# Side-chain replacements in a nanobody against an MGMT family protein

The target was an MGMT family protein from Armatimonadota.

Target sequence: MTTNYDGKGLASELYERVAEIPEGYATSYSALGRSLSRPVSGLLVGKWMHRCPSDHPWWRVLAADGSLVVGRKDPMAGHEQRERLEAEGFAFTADGCLIFGERFWEP

Starting nanobody, numbered sequentially like the target: QVQLQESGGGLVQTGGSLRLSCKASGRTSDIRIYAWSRQAPGKQREFVASIFRTSDSTYYSGSVKGRFTVSRDNAKETVYLQMNDLKPEDSAVYYCAARVDSPGDPFDDANYYWGRGTQVTVSS

Structure prediction before any mutation:
Amino acid sequence: MTTNYDGKGLASELYERVAEIPEGYATSYSALGRSLSRPVSGLLVGKWMHRCPSDHPWWRVLAADGSLVVGRKDPMAGHEQRERLEAEGFAFTADGCLIFGERFWEP
Amino acid sequence: QVQLQESGGGLVQTGGSLRLSCKASGRTSDIRIYAWSRQAPGKQREFVASIFRTSDSTYYSGSVKGRFTVSRDNAKETVYLQMNDLKPEDSAVYYCAARVDSPGDPFDDANYYWGRGTQVTVSS
């Protein structure tokens, strides 16, 4: 078996944690970073999310203030992130920030 | 694996209209989202509009909202940009873009495809 908890890097651990985010919930880069076996910064999590597997719910990870920071460099990805979050019942402020409400997932 | 070709650019007077087309070919069923961007001389490329291949969800930059409409016809593998009430500031090369789904990294540059662009010139 090529997949297990031993022998995987922190990025692989991150992607497994992302896969656990339930539908209708979202979390922050910094919250995910604090949850790893060796905590890392939200900034580093953001870099690793760039290689998150496409079948994982990458769109449920964003800045703690609700901003869709991936859209700043990649508007198409930002549009997709917003569409997927809206389909899961999230609302956004007029400034384009997600309103977490009671749907913030604590990893 | 995807090719995009724009058409429909040209010269138009202020207040006029143009409709751009972008024909996609190759593995077009993998396309997740289409977009239009534009670049004026001496300026950075800027996002204009986007539309999903499988839904009618659209998104527009503030500078074109209310004047431009993006649409698609999947049977023709074509995405359109209807540009109304054109202004000299809209003059640019317009590029069609697409992002495909693939296994692995969704943000890999290899998943993004761009056309060669079509010139739109709006005169006073």
């Amino acid at each position: 078996m090529t997949t297990n908890y031993d022998g995987k890097g922190l990025a692989s651990e991150l992607y497994e944690r992302v896969a656990e985010i339930p539908e209708g919930y979202a979390t922050s880069y910094s919250a995910l970073g604090r949850s790893l076996s060796r905590p890392v910064s939200g900034l580093l999590v953001g870099k690793w999310m760039h290689r998150c597997p496409s079948d994982h719910p990458w769109w449920r990870v964003l800045a703690a203030d609700g901003s869709l920071v991936v859209g700043r460099k990649d508007p198409m990805a930002g549009h997709e992130q917003r569409e997927r979050l809206e389909a899961e019942g999230f609302a956004f402020t007029a400034d384009g920030c997600l309103i977490f409400g009671e749907r913030f997932w604590e990893p | 694996q995807v090719q995009l070709q724009e058409s429909g650019g040209g010269l138009v007077q202020t207040g006029g209209s143009l409709r751009l087309s972008c024909k996609a070919s190759g593995r077009t069923s993998d396309i997740r989202i289409y977009a239009w961007s534009r670049q004026a001389p001496g300026k950075q490329r800027e996002f204009v509009a986007s539309i999903f291949r499988t839904s009618d969800s659209t998104y527009y930059s503030g500078s074109v909202k209310g004047r431009f409409t993006v649409s698609r016809d999947n049977a023709k593998e074509t995405v359109y940009l209807q540009m109304n009430d054109l202004k000299p500031e809209d003059s640019a090369v317009y590029y069609c873009a697409a992002r495909v789904d693939s296994p692995g990294d969704p943000f890999d540059d290899a998943n993004y495809y761009w056309g060669r662009g079509t010139q739109v010139t709006v005169s006073s």

All structures and effects on binding were predicted by a model, and none was measured.

## Trial 1: P103→T and F107→T

Two CDR3 replacements, P103→T and F107→T, came out behind the starting design, the initial reference, in the prediction. Binder F107 had packed against target H50, W58, V70 and A77, whereas binder P103 had only grazed target S54. The model could not place the variant with confidence. Threonine is too short to fill the space of a phenyl ring, so lost packing at position 107 was the likelier cause, although the replacements were not separated.

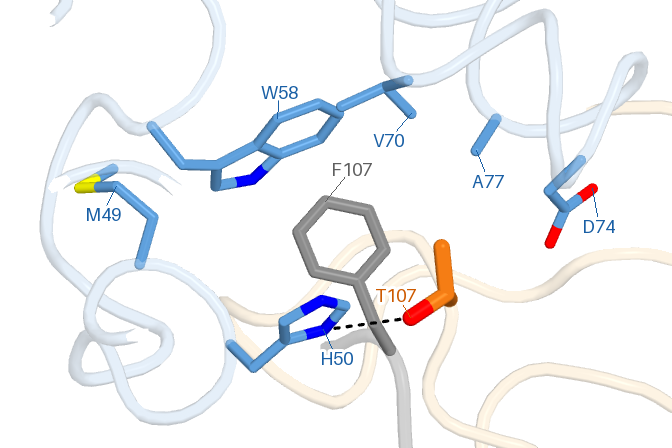
F107→T near target H50, W58, V70 and A77, with the old side chain in gray, the new one in orange and target residues in blue. Here and below, any dashes link polar atoms that lie close in one sampled model; the description keeps to bonds found in a majority of the models.

## Trial 2: A98→S, R99→F and D105→S

The calculation disfavored the CDR3 combination of A98→S, R99→F and D105→S. In the reference, binder R99 formed a salt bridge with target E80, binder D105 lay against target R51, and binder A98 had no stable partner. No reliable arrangement emerged for the variant. Removing two charges that each faced an opposite charge may have been costly, but no single replacement could be blamed.

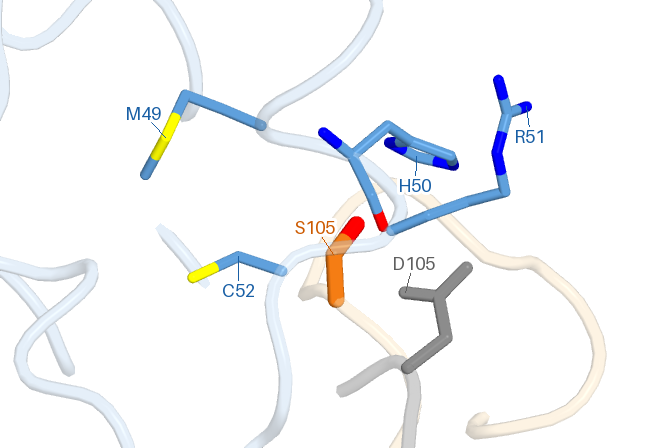
D105→S, superposed on the earlier pose, beside target M49, H50, R51 and C52.

## Trial 3: S50→R and Y59→L

With S50→R and Y59→L in CDR2, the nanobody was less likely to bind, by the model. Both original residues had engaged target H79, the serine by a hydrogen bond and the tyrosine by packing. The variant's position was uncertain. A long arginine may have crowded a site suited to a small hydroxyl group, and leucine lacks the flat ring that tyrosine can present to a histidine.

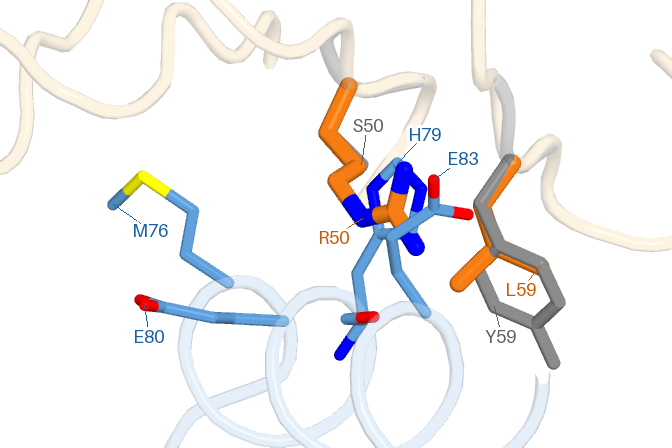
S50→R and Y59→L, overlaid on the earlier pose, with target M76, H79, E80 and E83.

## Trial 4: T54→N and S55→R

The adjacent CDR2 replacements T54→N and S55→R came out ahead in the prediction, and this variant became the reference. Binder S55 had scarcely reached target E83, but the longer, positively charged arginine formed a salt bridge with this helical residue. Binder position 54 made no persistent contact before or after.

Elsewhere, binder A97 and R99 gained packing against target M76, while R99 lost its salt bridge to target E80. The new charge pair was the most plausible source of the gain, though S55→R was never tested alone.

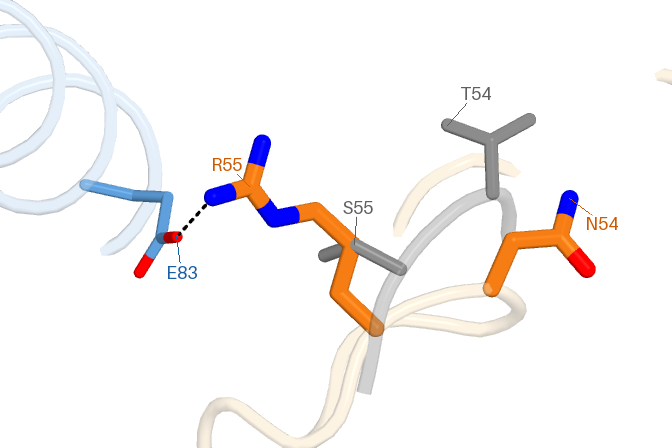
S55→R and T54→N shown with target E83.

## Trial 5: P103→A

P103→A in CDR3 left the prediction essentially level, and the proline was kept. In the new reference, its backbone formed a hydrogen bond with target S54, which alanine only brushed. Binder I33 shifted its packing from target H79 to E80, and binder R99 met target A77 and recovered its salt bridge with E80. These changes may have offset one another, and the proline ring itself appeared dispensable.

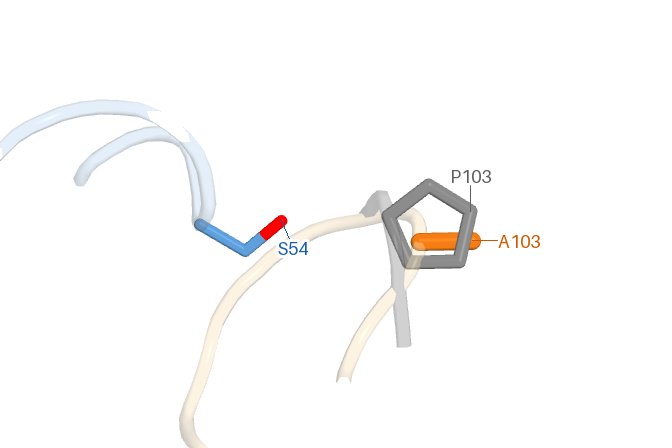
P103→A beside target S54.

## Trial 6: R32→F, I51→F and Y59→R

Combining R32→F in CDR1 with I51→F and Y59→R in CDR2 gave a design that the calculation strongly disfavored. Binder R32 had packed against target E80 and formed a salt bridge with it, despite the like charge of target R84 nearby. Binder Y59 had rested on target H79, which binder I51 touched only lightly.

The variant had no dependable modelled complex. Phenylalanine could not preserve the salt bridge, and arginine may have suited the histidine less well than tyrosine did, but the individual contributions remained unknown.

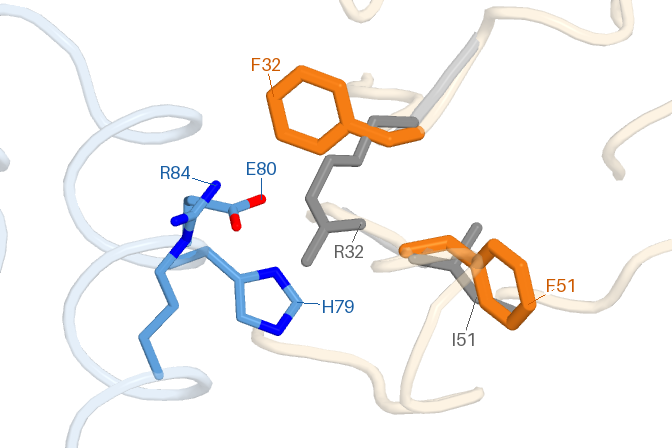
R32→F and I51→F, placed on the earlier pose, with target H79, E80 and R84.

## Trial 7: F52→N, Y59→Q and F107→I

A variant carrying F52→N and Y59→Q in CDR2 and F107→I in CDR3 was far less likely to bind, by the model. Binder F52 had covered target H79, E80 and E83, with binder Y59 also on H79, while binder F107 lay among target H50, W58, V70 and A77. Each replacement removed an aromatic ring, and the model settled on no clear placement. The combined loss of broad packing surfaces probably explained the result.

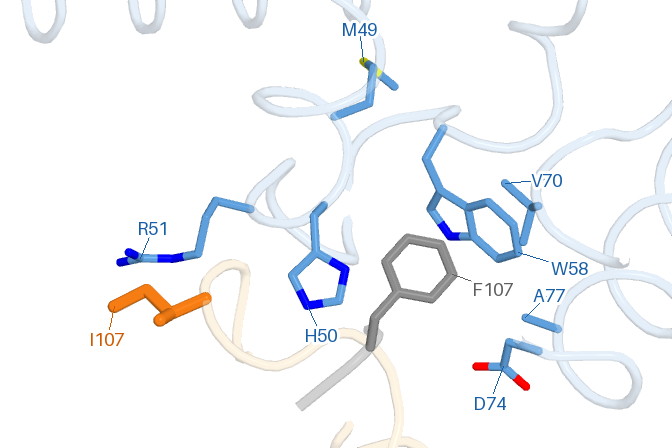
F107→I, superposed on the earlier pose, among target residues including H50, W58, V70 and A77.

## Trial 8: P103→D

The single CDR3 replacement P103→D fell far behind the reference in the prediction. The proline's backbone had bonded to target S54, but the variant's contacts could not be established. Since alanine had been tolerated, the problem seemed to lie with aspartate itself. Its charge may have disturbed a loop already carrying binder D101, D105, D108 and D109.

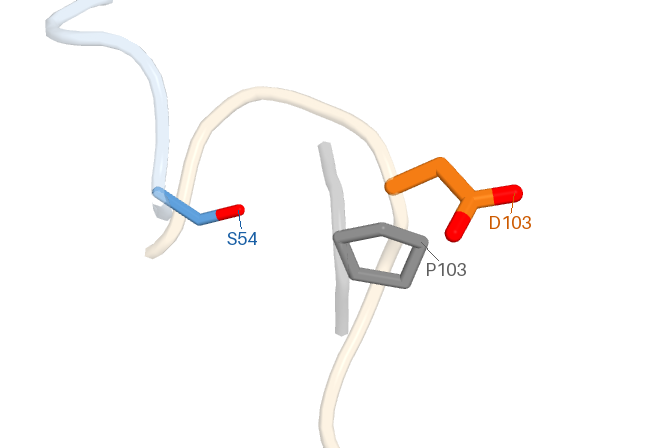
P103→D next to target S54.

## Trial 9: G104→Y

The calculation heavily disfavored G104→Y, one position further along CDR3. The glycine had used its backbone to hydrogen-bond with target S54, including that residue's main chain. With tyrosine, no convincing binding geometry was found. Glycine allows close approaches and backbone angles that other residues resist, and a bulky side chain probably prevented this fit.

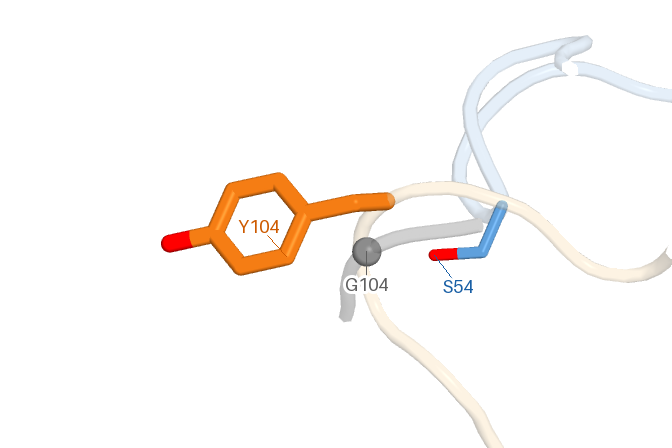
G104→Y, overlaid on the earlier pose, with target S54.

## Trial 10: R32→S

On its own, R32→S in CDR1 made binding much less likely, by the model. Serine had neither the reach nor the charge to reproduce the arginine's packing and salt bridge with target E80, and the variant could not be positioned reliably. The arginine's contribution apparently outweighed any repulsion from target R84.

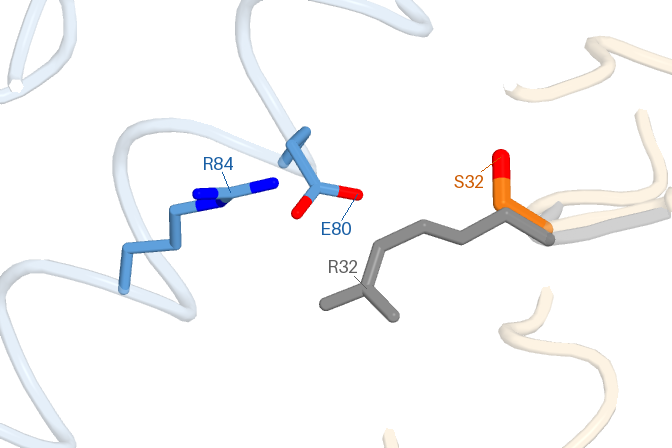
R32→S, placed on the earlier pose, near target E80 and R84.

## Trial 11: I33→L, S50→A and Y112→D

One replacement in each CDR, I33→L, S50→A and Y112→D, put the design far behind in the prediction. Binder I33 had packed against target M76 and H79, and binder S50 had hydrogen-bonded to that histidine. Binder Y112 had lain against target D74 and M76, with a hydrogen bond to D74.

The new interface was unresolved. An aspartate facing target D74 would be expected to repel it, although the lost serine hydroxyl and the altered branching at binder position 33 could also have mattered.

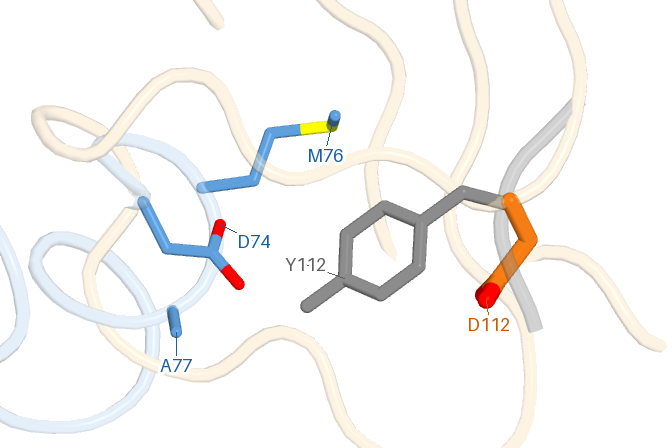
Y112→D, superposed on the earlier pose, with target D74, M76 and A77.

## Trial 12: S102→D and F107→D

Together, S102→D and F107→D in CDR3 were strongly disfavored by the calculation. Binder S102 had bonded to target S54 through its backbone, which aspartate could in principle also do. At binder position 107, however, a carboxylate replaced a ring beside nonpolar target W58, V70 and A77. No trustworthy complex was obtained. Burying a charge there was probably costly, and the loop's added acidity may have contributed.

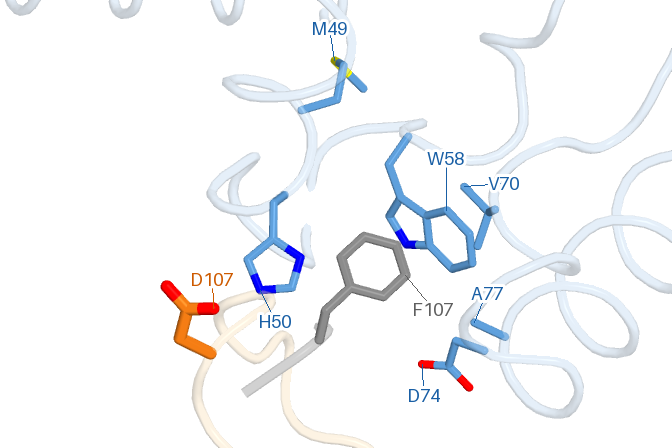
F107→D, overlaid on the earlier pose, among target residues including H50, W58, V70 and A77.

## Trial 13: Y34→T, S57→N and S102→I

With Y34→T in CDR1, S57→N in CDR2 and S102→I in CDR3, the nanobody was more likely to bind, by the model, and all three entered the reference. Binder S57 had hydrogen-bonded to target H79 and E83, whereas the longer asparagine bonded to E86, further along the helix. Binder I102 kept the backbone hydrogen bond to target S54, which therefore did not require serine. Binder position 34 gave up a marginal contact with target M76.

Binder R32 also gained a salt bridge with target E83, and binder I33 and F47 gained packing against target E80 and H79, respectively. Binder A97 lost contact with target M76, and binder P103 lost its bond to target S54. Closer engagement of the acidic helix may have explained the gain, but no replacement could be credited individually.

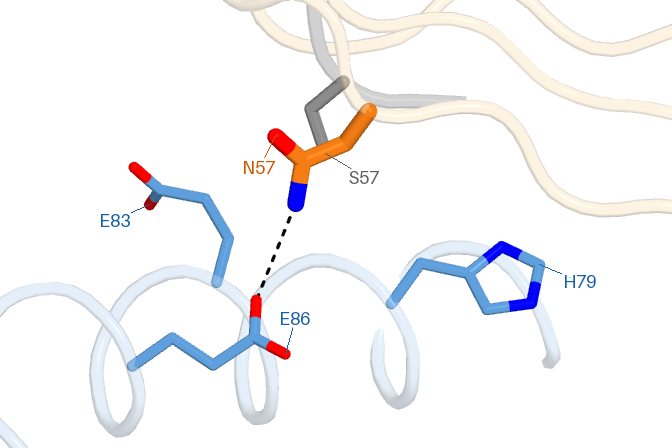
S57→N with target H79, E83 and E86.

## Trial 14: R32→Y

R32→Y in CDR1 came out far behind the updated reference in the prediction. The arginine had by then been paired with both target E80 and E83, and the tyrosine variant had no well-defined placement. Because a small and a large neutral side chain had each fared poorly alone, positive charge seemed to be what this position needed.

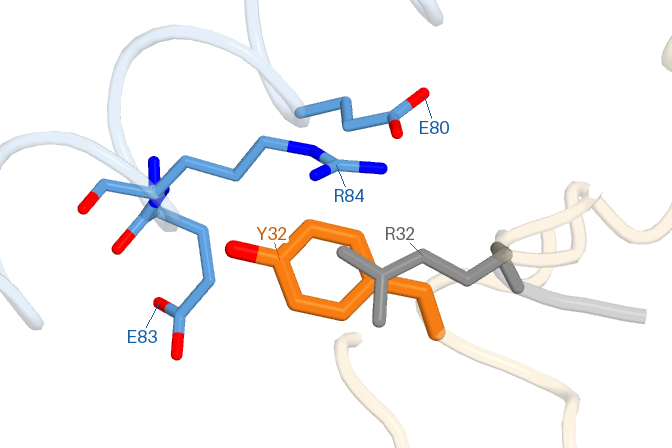
R32→Y near target E80, E83 and R84.

## Trial 15: A35→V and Y112→G

Pairing A35→V in CDR1 with Y112→G in CDR3 was disfavored by a wide margin in the calculation. Both original residues had packed against target M76, and the tyrosine had also hydrogen-bonded to target D74. The model left the variant's orientation in doubt. Glycine removed the ring and its hydroxyl, while valine may have crowded the methionine, and either could have been responsible.

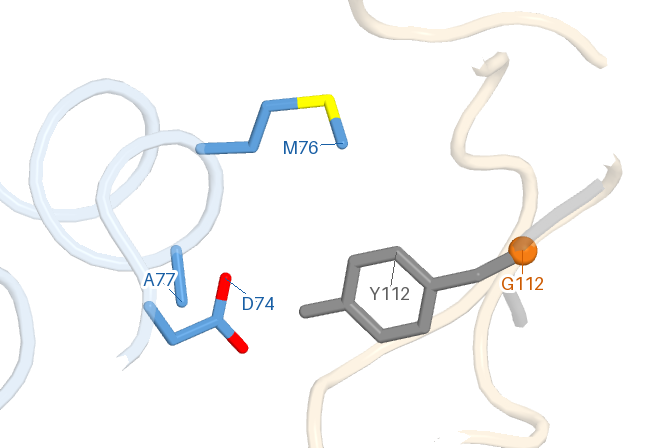
Y112→G, placed on the earlier pose, beside target D74, M76 and A77.

## Trial 16: D105→Y

The calculation strongly favored D105→Y in CDR3, and the replacement was retained. The aspartate had packed against target R51 and formed a salt bridge with it. Tyrosine kept the packing and extended it to target C52 and P53 in the adjoining loop, while binder D108 took over the salt bridge. The large gain probably arose because the ring added contact surface without leaving target R51 unpaired.

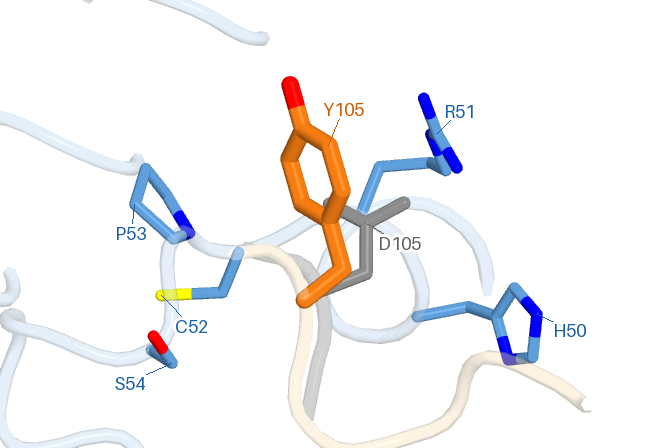
D105→Y with target H50, R51, C52, P53 and S54.

## The final design and the target's preferences

The best design came from trial 16 and carried Y34→T, T54→N, S55→R, S57→N, S102→I and D105→Y. It came out far ahead of the starting nanobody in the prediction, with a confidently modelled interface.

Final sequence: QVQLQESGGGLVQTGGSLRLSCKASGRTSDIRITAWSRQAPGKQREFVASIFRNRDNTYYSGSVKGRFTVSRDNAKETVYLQMNDLKPEDSAVYYCAARVDIPGYPFDDANYYWGRGTQVTVSS

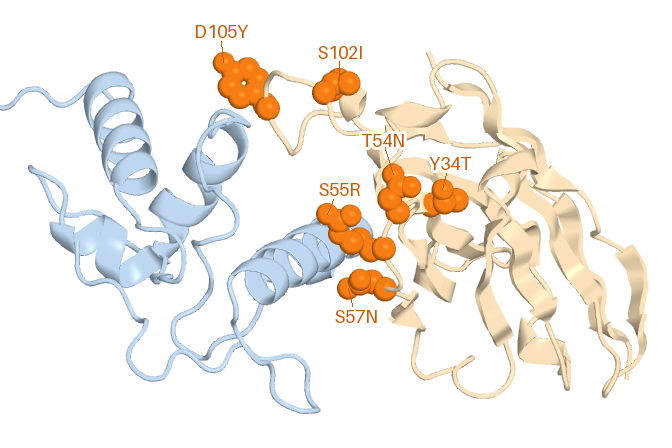
The whole final complex, with the target in pale blue, the binder in pale orange and side chains that differ from the start as orange spheres.

Along the target's acidic helix, the predictions favored positive and polar partners: binder R32 for target E80 and E83, and, in designs with several replacements, binder R55 for E83 and binder N57 for E86. Target P75, M76 and H79 were enclosed by binder I33, A35, framework F47, F52, Y59, R99 and Y112, with hydrogen bonds from binder S50 to target H79 and from binder Y112 to target D74.

Around the target's H50 to W58 segment, the predictions favored aromatic rings at binder positions 105 and 107 and glycine at 104 for backbone bonding to target S54, with binder D108 pairing with target R51. They argued most directly against a neutral residue at binder position 32, aspartate at 103 and a bulky ring at 104. From combined replacements alone, they also argued against removing the binder's rings at 52, 59, 107 and 112 or replacing its serine at 50.